Antibody variants against a bacterial plasmid stabilization protein

The surface our antibody covers is mostly helical, with a few strand and loop residues alongside. It is rich in arginine and lysine, and among those charges lie leucines, a methionine, a tyrosine and some acidic side chains. It belongs to a bacterial plasmid stabilization protein, and the binder is an antibody Fv.

Here is the target: MEIFQTADFTKQLRKFPKDSLRLYMVQEKRFRENLRDPRLHMKKLQGLDGVYSFRVTRLYRVLFYFQSSDAVVFFAIGHRKDVYR

Here is the starting binder: VH: QVQLQQSGPRLVRPSQTLSLTCAISGDSVSSKYVEWSWIRQSPSRGLEWLGRTYYYNEWYNDYAVSVKSRITVNPDTSRNQFTLQLNSVTPEDTALYYCARAGGPGDSDFTVNFSYWGQGTLVTVSS VL: QSALTQPASVSGSPGQSITISCTGTSSEIEDLEYLNWYQQHPDKAPKVLLYQVTERPSGVSSRFSGSKSGNTASLTISGLQAEDQADYHCSSHAENTGPVFGGGTKLTVL

Co-folded model of the target and the binder:
Amino acid sequence: MEIFQTADFTKQLRKFPKDSLRLYMVQEKRFRENLRDPRLHMKKLQGLDGVYSFRVTRLYRVLFYFQSSDAVVFFAIGHRKDVYR
Amino acid sequence: QVQLQQSGPRLVRPSQTLSLTCAISGDSVSSKYVEWSWIRQSPSRGLEWLGRTYYYNEWYNDYAVSVKSRITVNPDTSRNQFTLQLNSVTPEDTALYYCARAGGPGDSDFTVNFSYWGQGTLVTVSS
Amino acid sequence: QSALTQPASVSGSPGQSITISCTGTSSEIEDLEYLNWYQQHPDKAPKVLLYQVTERPSGVSSRFSGSKSGNTASLTISGLQAEDQADYHCSSHAENTGPVFGGGTKLTVL
Repeated sequence: MEIFQTADFTKQLRKFPKDSLRLYMVQEKRFRENLRDPRLHMKKLQGLDGVYSFRVTRLYRVLFYFQSSDAVVFFAIGHRKDVYR
Repeated sequence: QVQLQQSGPRLVRPSQTLSLTCAISGDSVSSKYVEWSWIRQSPSRGLEWLGRTYYYNEWYNDYAVSVKSRITVNPDTSRNQFTLQLNSVTPEDTALYYCARAGGPGDSDFTVNFSYWGQGTLVTVSS
Repeated sequence: QSALTQPASVSGSPGQSITISCTGTSSEIEDLEYLNWYQQHPDKAPKVLLYQVTERPSGVSSRFSGSKSGNTASLTISGLQAEDQADYHCSSHAENTGPVFGGGTKLTVL
């Protein structure tokens, strides 16, 4: 699975809390190897056509969409209370 | 096989800078999905994570709040090593210092566990 | 104060089972999902014993098992052996502070 990251996603990563970036790297590796890994807790979002999320920690989410059957675009990362806005 | 070899002085005077080096073999300091940390151990505080450096599209550093104003962790890609500098030391900085790697390509390396440790360096801060 | 609390010492006899607890005492400890256990013999660096609460690295005996309930993780050692005498440390992700360690537990095998 090819992973592309938007400029906004990269900017959000730079502001991410200390240990959460490390945990994002763990989850990115899991996603790259098997996006169906149950530890990702992947969800399709209601109300946002074609948008999905996966979990970094209990509190943080990555938002993405499929660009093709074998490519995705990560476009947002943030606290679950804020990231869906 | 990944190995971490520490070097540096064992005695440092108060107010000076503690400097330690961790040389890496069997891996690269810029390897994907790994981080390089300094951890110290004393009878009074147990194990204490101090800070880390890692590469993800660019270099990052994270430091423990307790030492954030005094610590620097630097990678050195040309020598395949990373260093600890701890400024303005006091006798409370006397401890056994370890470098460690977390992450990596193995299953146990997917997590935030420190799978590889240096041999340890006992640093005494004293007049 | 450590955000993870462990008993200072535990003891047991060969063949018995013992349990070492690790309790999160701060809101920065996120449900202990990334709780690790390390074993440390005298004059040696710590060695990963368990990661992610229950997972054993290759080469670690199945006598070591982990669990959690609420804010407390537990390391259980069954069939206690003399070589299990060591210090045991728990460690976890802390939201804004980075990795934290418990104070450590000295296990004595009588």

Every structure and effect we discuss is a model's prediction, untested by experiment. Binder residues are marked heavy or light, unmarked residues are the target's, and numbering is sequential along each chain. We compare each variant with the reference, the best design so far, beginning with the starting binder.

1. If heavy G106E and V112Y are introduced, binding is predicted to weaken. Both lie in CDR-H3, where the glycine grazes K29 and the valine rests against R22 and L23. Tyrosine may crowd that spot, but the variant cannot be placed reliably on the target.

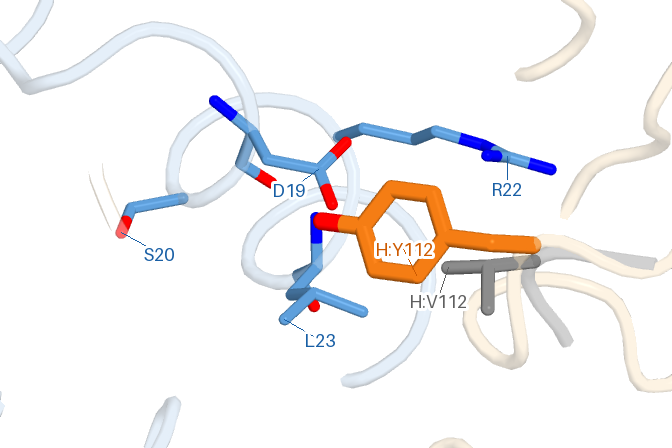
Heavy V112Y, laid onto the reference pose near D19, S20, R22 and L23, with the old side chain gray, the new one orange and target residues blue. Only one of the repeated predictions is pictured each time, with dashes for its possible hydrogen bonds; a bond that most other predictions lack is treated as absent in the text.

2. Once heavy Y60T, heavy F110I and light T97S are in the sequence, predicted affinity is lower. The two rings lie against L21 and R30, respectively, while the threonine only brushes K18. Lost aromatic packing is a plausible cause, though the new contacts are uncertain.

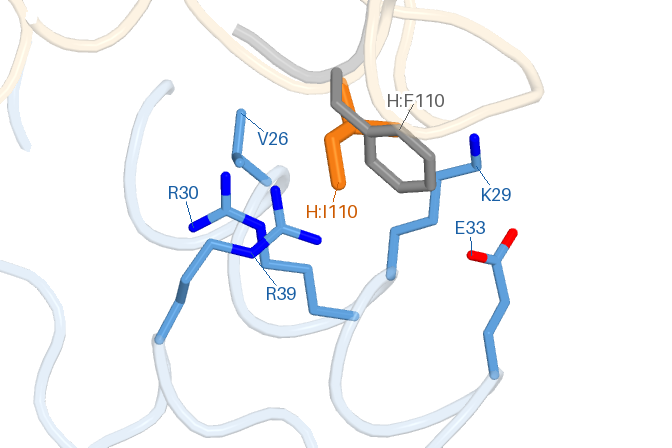
Heavy F110I near V26, K29, R30, E33 and R39.

3. Heavy Y56S, heavy F110E and light G98Y leave the modelled hold on the target looser. Heavy Y56, in CDR-H2, hydrogen-bonds to Q5 and E28 and packs against Y24, M25 and E28. Serine could hardly span all that, but with no dependable pose we cannot separate its effect from the changes near R30 and D19.

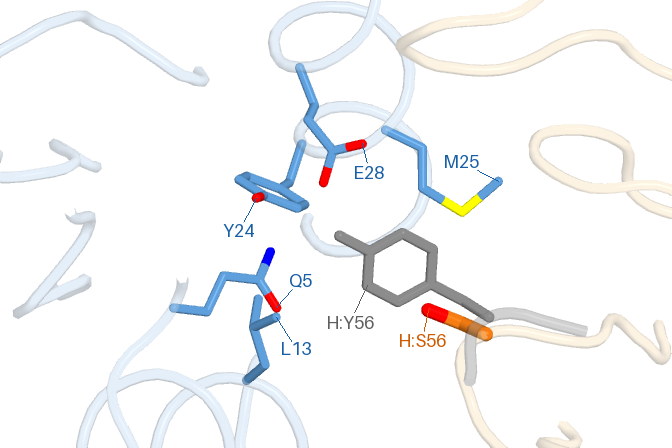
Heavy Y56S, laid onto the reference pose near Q5, Y24, M25 and E28.

4. For the variant with heavy Y33K, Y56I and Y60I, predicted affinity falls sharply. Heavy Y33, in CDR-H1, lies against M25 and K29 and hydrogen-bonds to E28 and R32. The new geometry is unresolved, but removing these rings and adding a positive charge beside a basic helix could both be costly.

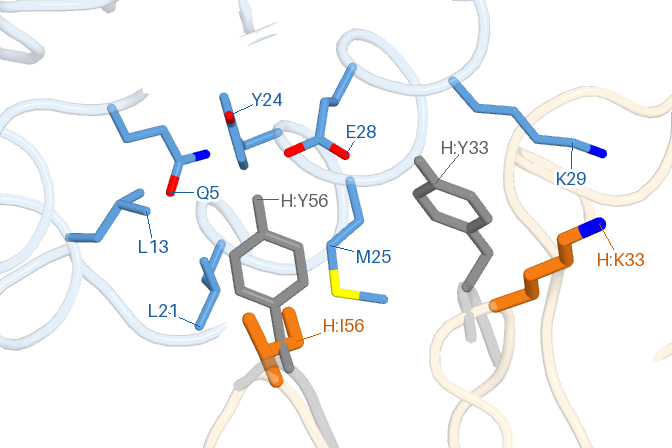
Heavy Y56I and Y33K, laid onto the reference pose near Y24, M25, E28 and K29.

5. Introducing heavy V34N and G106E raises predicted affinity. Heavy position 34 trades a marginal contact with M25 for one with R22, and the glutamate finds no steady partner where the glycine grazed K29. Light D31 and light E33 even lose their salt bridges to R55, so the contacts do not explain the gain. This variant becomes the reference.

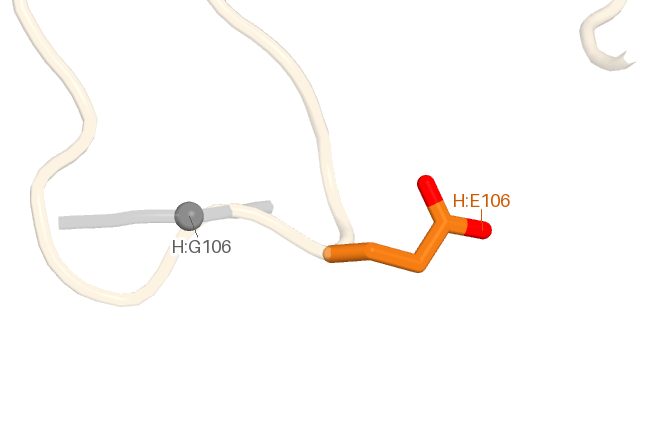
Heavy G106E, with the old binder laid onto the new pose and no target residue near enough to draw.

6. With heavy Y56V, heavy V112E and light E95Q, the predicted change in binding is a decrease. In the reference, the tyrosine hydrogen-bonds to Q5, Y24 and E28, the valine meets L23, and the glutamate hydrogen-bonds to S20. No reliable pose emerges; losing the tyrosine or putting a charge against leucine may be responsible.

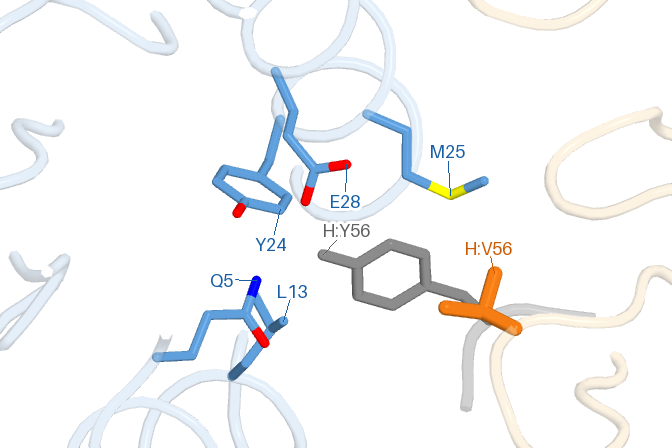
Heavy Y56V, laid onto the reference pose near Q5, L13, Y24, M25 and E28.

7. If heavy Y33F is introduced alone, binding is expected to weaken greatly. Phenylalanine keeps the ring that meets M25 and K29 but lacks the hydroxyl for hydrogen bonding to E28 and R32. Although the variant's pose is uncertain, this single mutation suggests that the hydroxyl matters a great deal.

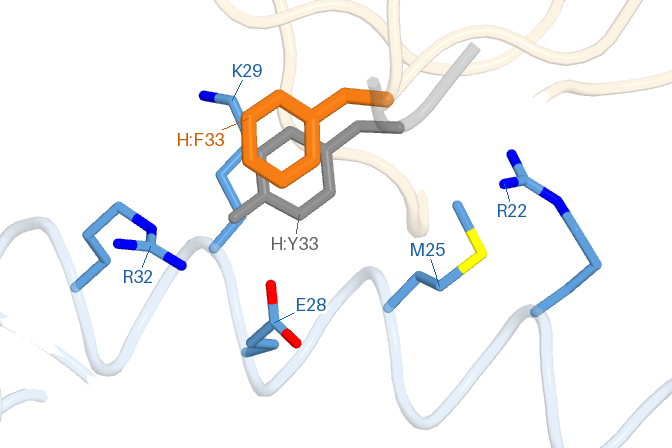
Heavy Y33F, laid onto the reference pose near M25, E28, K29 and R32.

8. Once light H93Y is in the sequence, predicted affinity is essentially unchanged. This CDR-L3 histidine touches D19 and hydrogen-bonds to it, whereas tyrosine leans on R22 and L23. The new packing may offset the lost bond, and we keep the histidine.

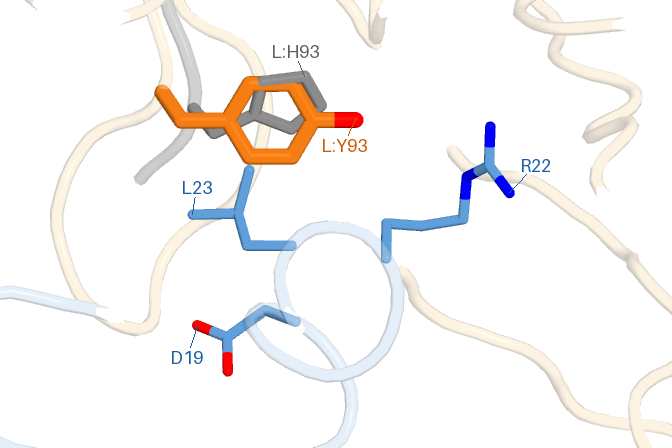
Light H93Y beside D19, R22 and L23.

9. Heavy E35D, Y54F and E106G leave the modelled hold much tighter. The shorter acid, in CDR-H1, keeps the salt bridge to R22. Phenylalanine, in CDR-H2, stops packing against R22 but stays on L21 and M25, nonpolar partners that should suit it. The restored glycine again grazes K29. These modest contact changes cannot tell us how to divide the credit, and all three mutations enter the reference.

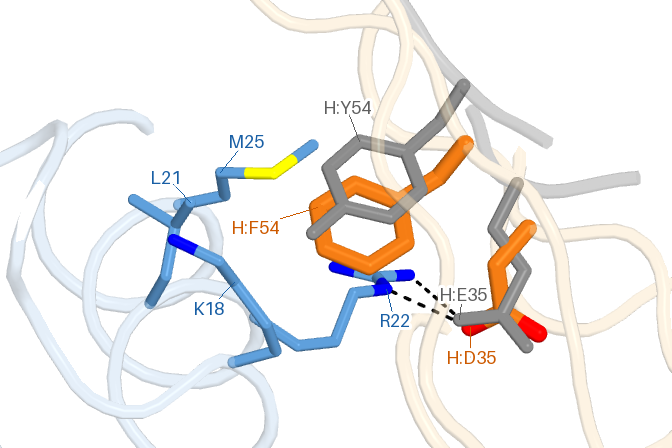
Heavy Y54F and E35D beside K18, L21, R22 and M25.

10. For the variant with heavy D35W and T111S, predicted affinity falls. Tryptophan covers R22 and M25 but cannot form the salt bridge, and serine touches R22 without the threonine's backbone hydrogen bond. Losing these polar links to R22 seems to outweigh new hydrogen bonds elsewhere, to K18 and D19.

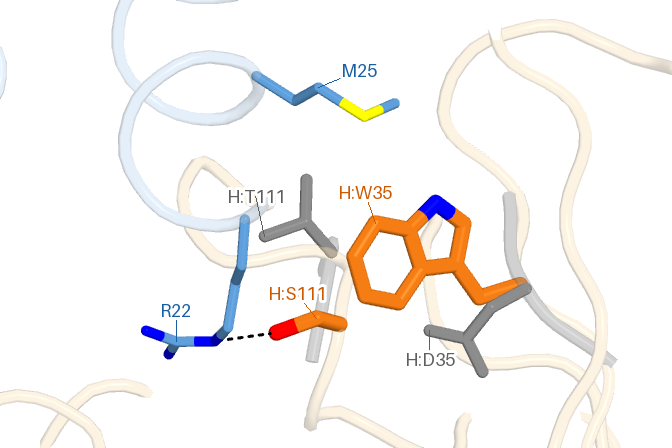
Heavy D35W and T111S near R22 and M25, with the old binder laid onto the new pose.

11. Introducing heavy Y33H, heavy T111H and light S27R lowers predicted affinity. Heavy H33 keeps a backbone hydrogen bond to R22 but loses the bond to E28 and the packing against M25 and K29. Heavy H111 gives up the backbone bond to R22, while light position 27 still only skims R58. This fits a need for tyrosine at heavy position 33, without isolating it.

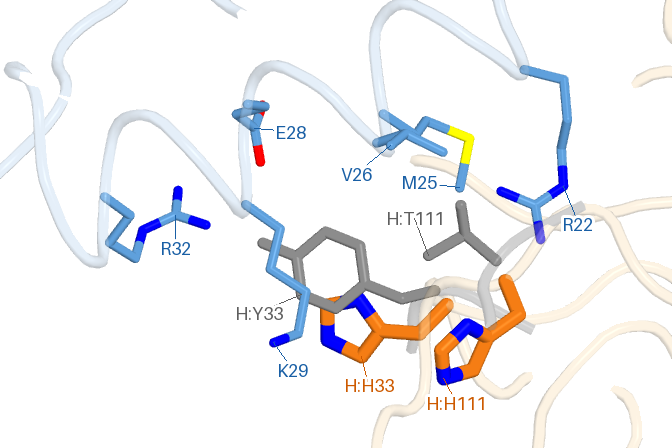
Heavy Y33H and T111H near R22, M25, V26, E28 and K29.

12. With heavy D35E alone, the computed change in binding is a decrease. Both acids pack against R22 and form a salt bridge with it, so the contacts offer no distinction. Perhaps the shorter aspartate holds the arginine with less strain. The result suggests that it contributes to the gain in variant 9.

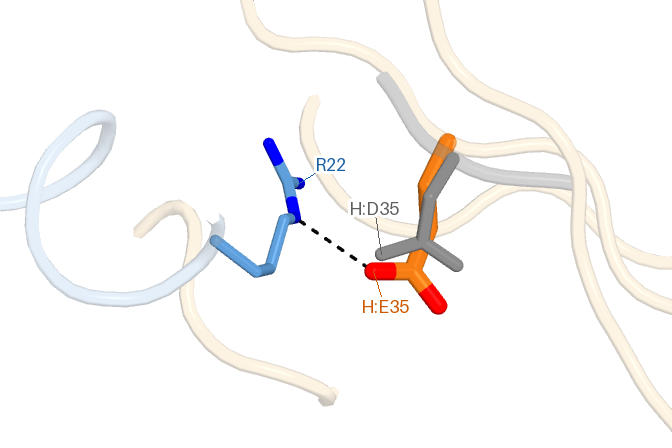
Heavy D35E beside R22.

13. If heavy N34D and N61D are introduced, binding is predicted to stay about the same. Heavy position 34 remains at the fringe of R22. Heavy D61, in CDR-H2, turns a glancing contact with K18 into a salt bridge and a backbone hydrogen bond. The cost of shedding water may cancel that benefit, or the mutations may offset each other. The reference stands.

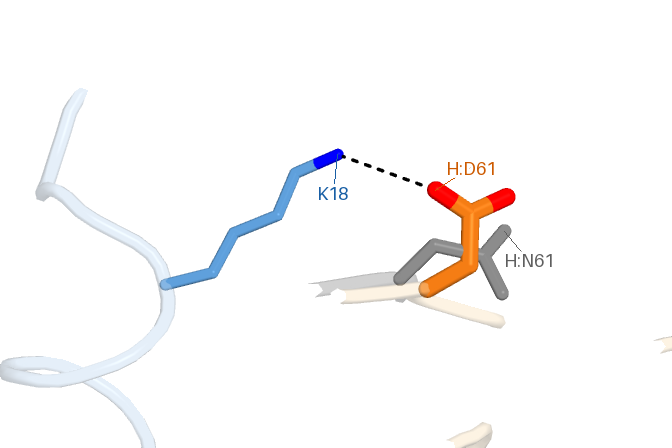
Heavy N61D beside K18.

14. Once heavy S108K, light S27R and light G98D are in the sequence, predicted affinity is far lower. None of the original residues has much contact with the target, and the variant has no trustworthy pose. Repulsion is one possibility, since light R27 would lie near R58 and light D98 near D19.

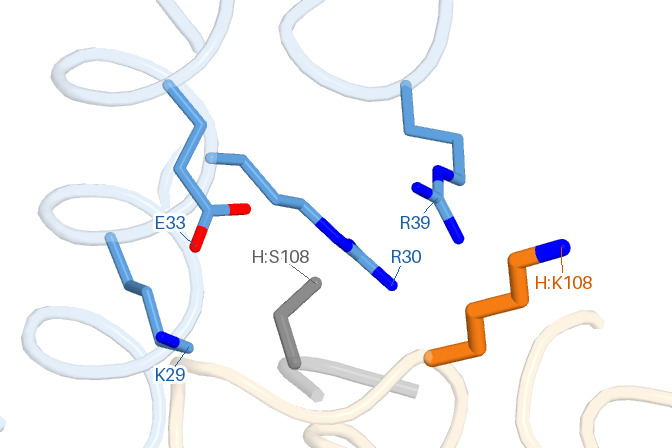
Heavy S108K, laid onto the reference pose near K29, R30, E33 and R39.

15. Heavy D35E, heavy S108D and light H93Y leave the modelled hold much looser. The salt bridge to R22 survives, heavy position 108 still has no steady partner, and light Y93 keeps D19 but loses L23. Elsewhere, D19 gains a salt bridge and a backbone hydrogen bond, but also comes near the like charge of heavy D62. Heavy D35E is unfavorable alone, though the contacts do not explain so large a drop.

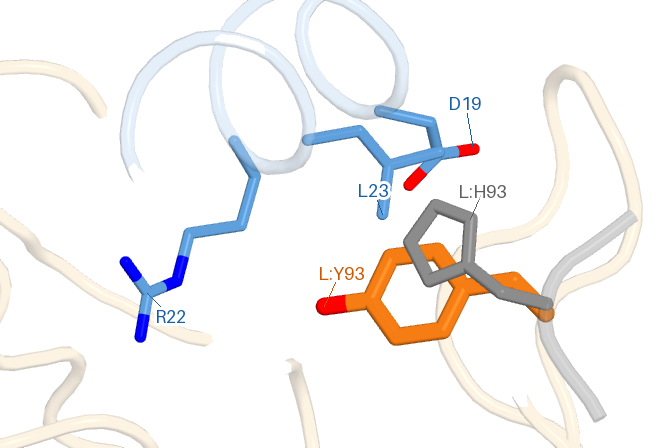
Light H93Y near D19, R22 and L23.

16. For the heavy N34V variant, predicted affinity rises. Asparagine only brushes R22, and valine only brushes R22 and M25. However, a backbone hydrogen bond to R22 passes from heavy Y33 to heavy A102, and light E30 gains packing against T57, so the effect may be indirect. We carry valine forward, noting that the gain in variant 5 may have depended on the accompanying mutation or the surrounding sequence.

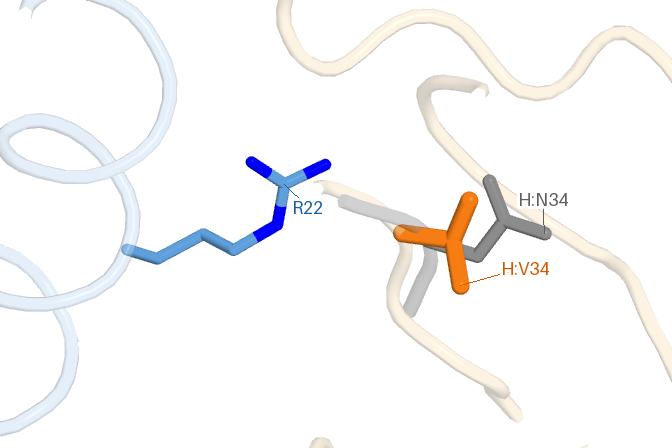
Heavy N34V near R22.

17. Introducing heavy V112Y and light E95Y lowers predicted affinity. Packing at heavy position 112 shifts from R22 to L23, and light position 95 exchanges a salt bridge with R58 for contact with L59. Hydrogen bonds from heavy T111 to R22 and light Q52 to R30 also disappear. New links from light E30 to R58 and light H93 to D19 apparently fail to compensate.

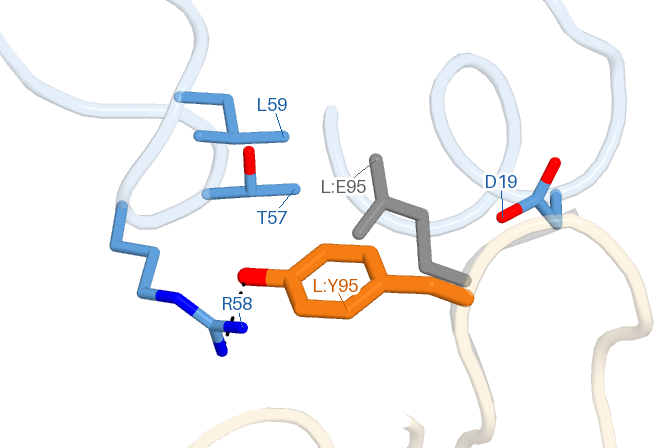
Light E95Y near D19, T57, R58 and L59.

The best design overall is variant 16, predicted to bind far better than the start, with a confidently modelled interface. Because heavy positions 34 and 106 return to their starting residues, it differs only by heavy E35D and Y54F.

Here is its sequence: VH: QVQLQQSGPRLVRPSQTLSLTCAISGDSVSSKYVDWSWIRQSPSRGLEWLGRTFYYNEWYNDYAVSVKSRITVNPDTSRNQFTLQLNSVTPEDTALYYCARAGGPGDSDFTVNFSYWGQGTLVTVSS VL: QSALTQPASVSGSPGQSITISCTGTSSEIEDLEYLNWYQQHPDKAPKVLLYQVTERPSGVSSRFSGSKSGNTASLTISGLQAEDQADYHCSSHAENTGPVFGGGTKLTVL

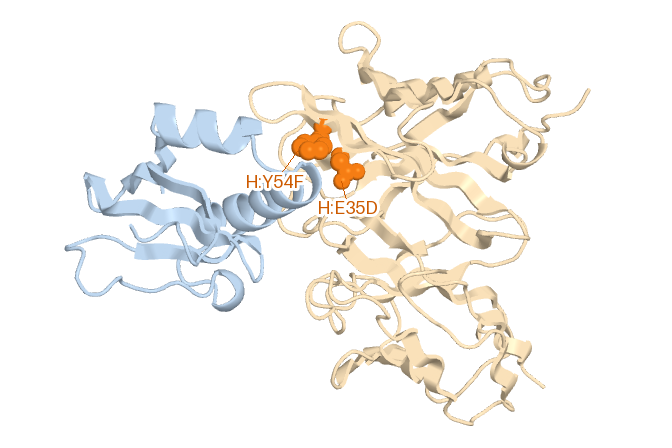
The final complex, with the target pale blue, the binder pale orange and the changed side chains, heavy D35 and F54, as orange spheres.

So what does this target want? The predictions favor a short acid, heavy D35, against R22, with CDR-H3 adding backbone hydrogen bonds to the same arginine. They favor tyrosine at heavy position 33, reaching E28 and R32, and valine beside it in the final sequence. Single mutations support each of those side-chain choices. With less certainty, they favor the rings of heavy F54, Y56 and Y60 along L21, Y24 and M25, a compact valine at heavy position 112, and the acids light E33 and E95 facing R30, R55 and R58.

They argue against lengthening the acid at heavy position 35, removing the hydroxyl of heavy Y33 and, more tentatively, stripping out interface rings or placing like charges together. Even on this basic surface, an extra salt bridge does not guarantee better predicted binding.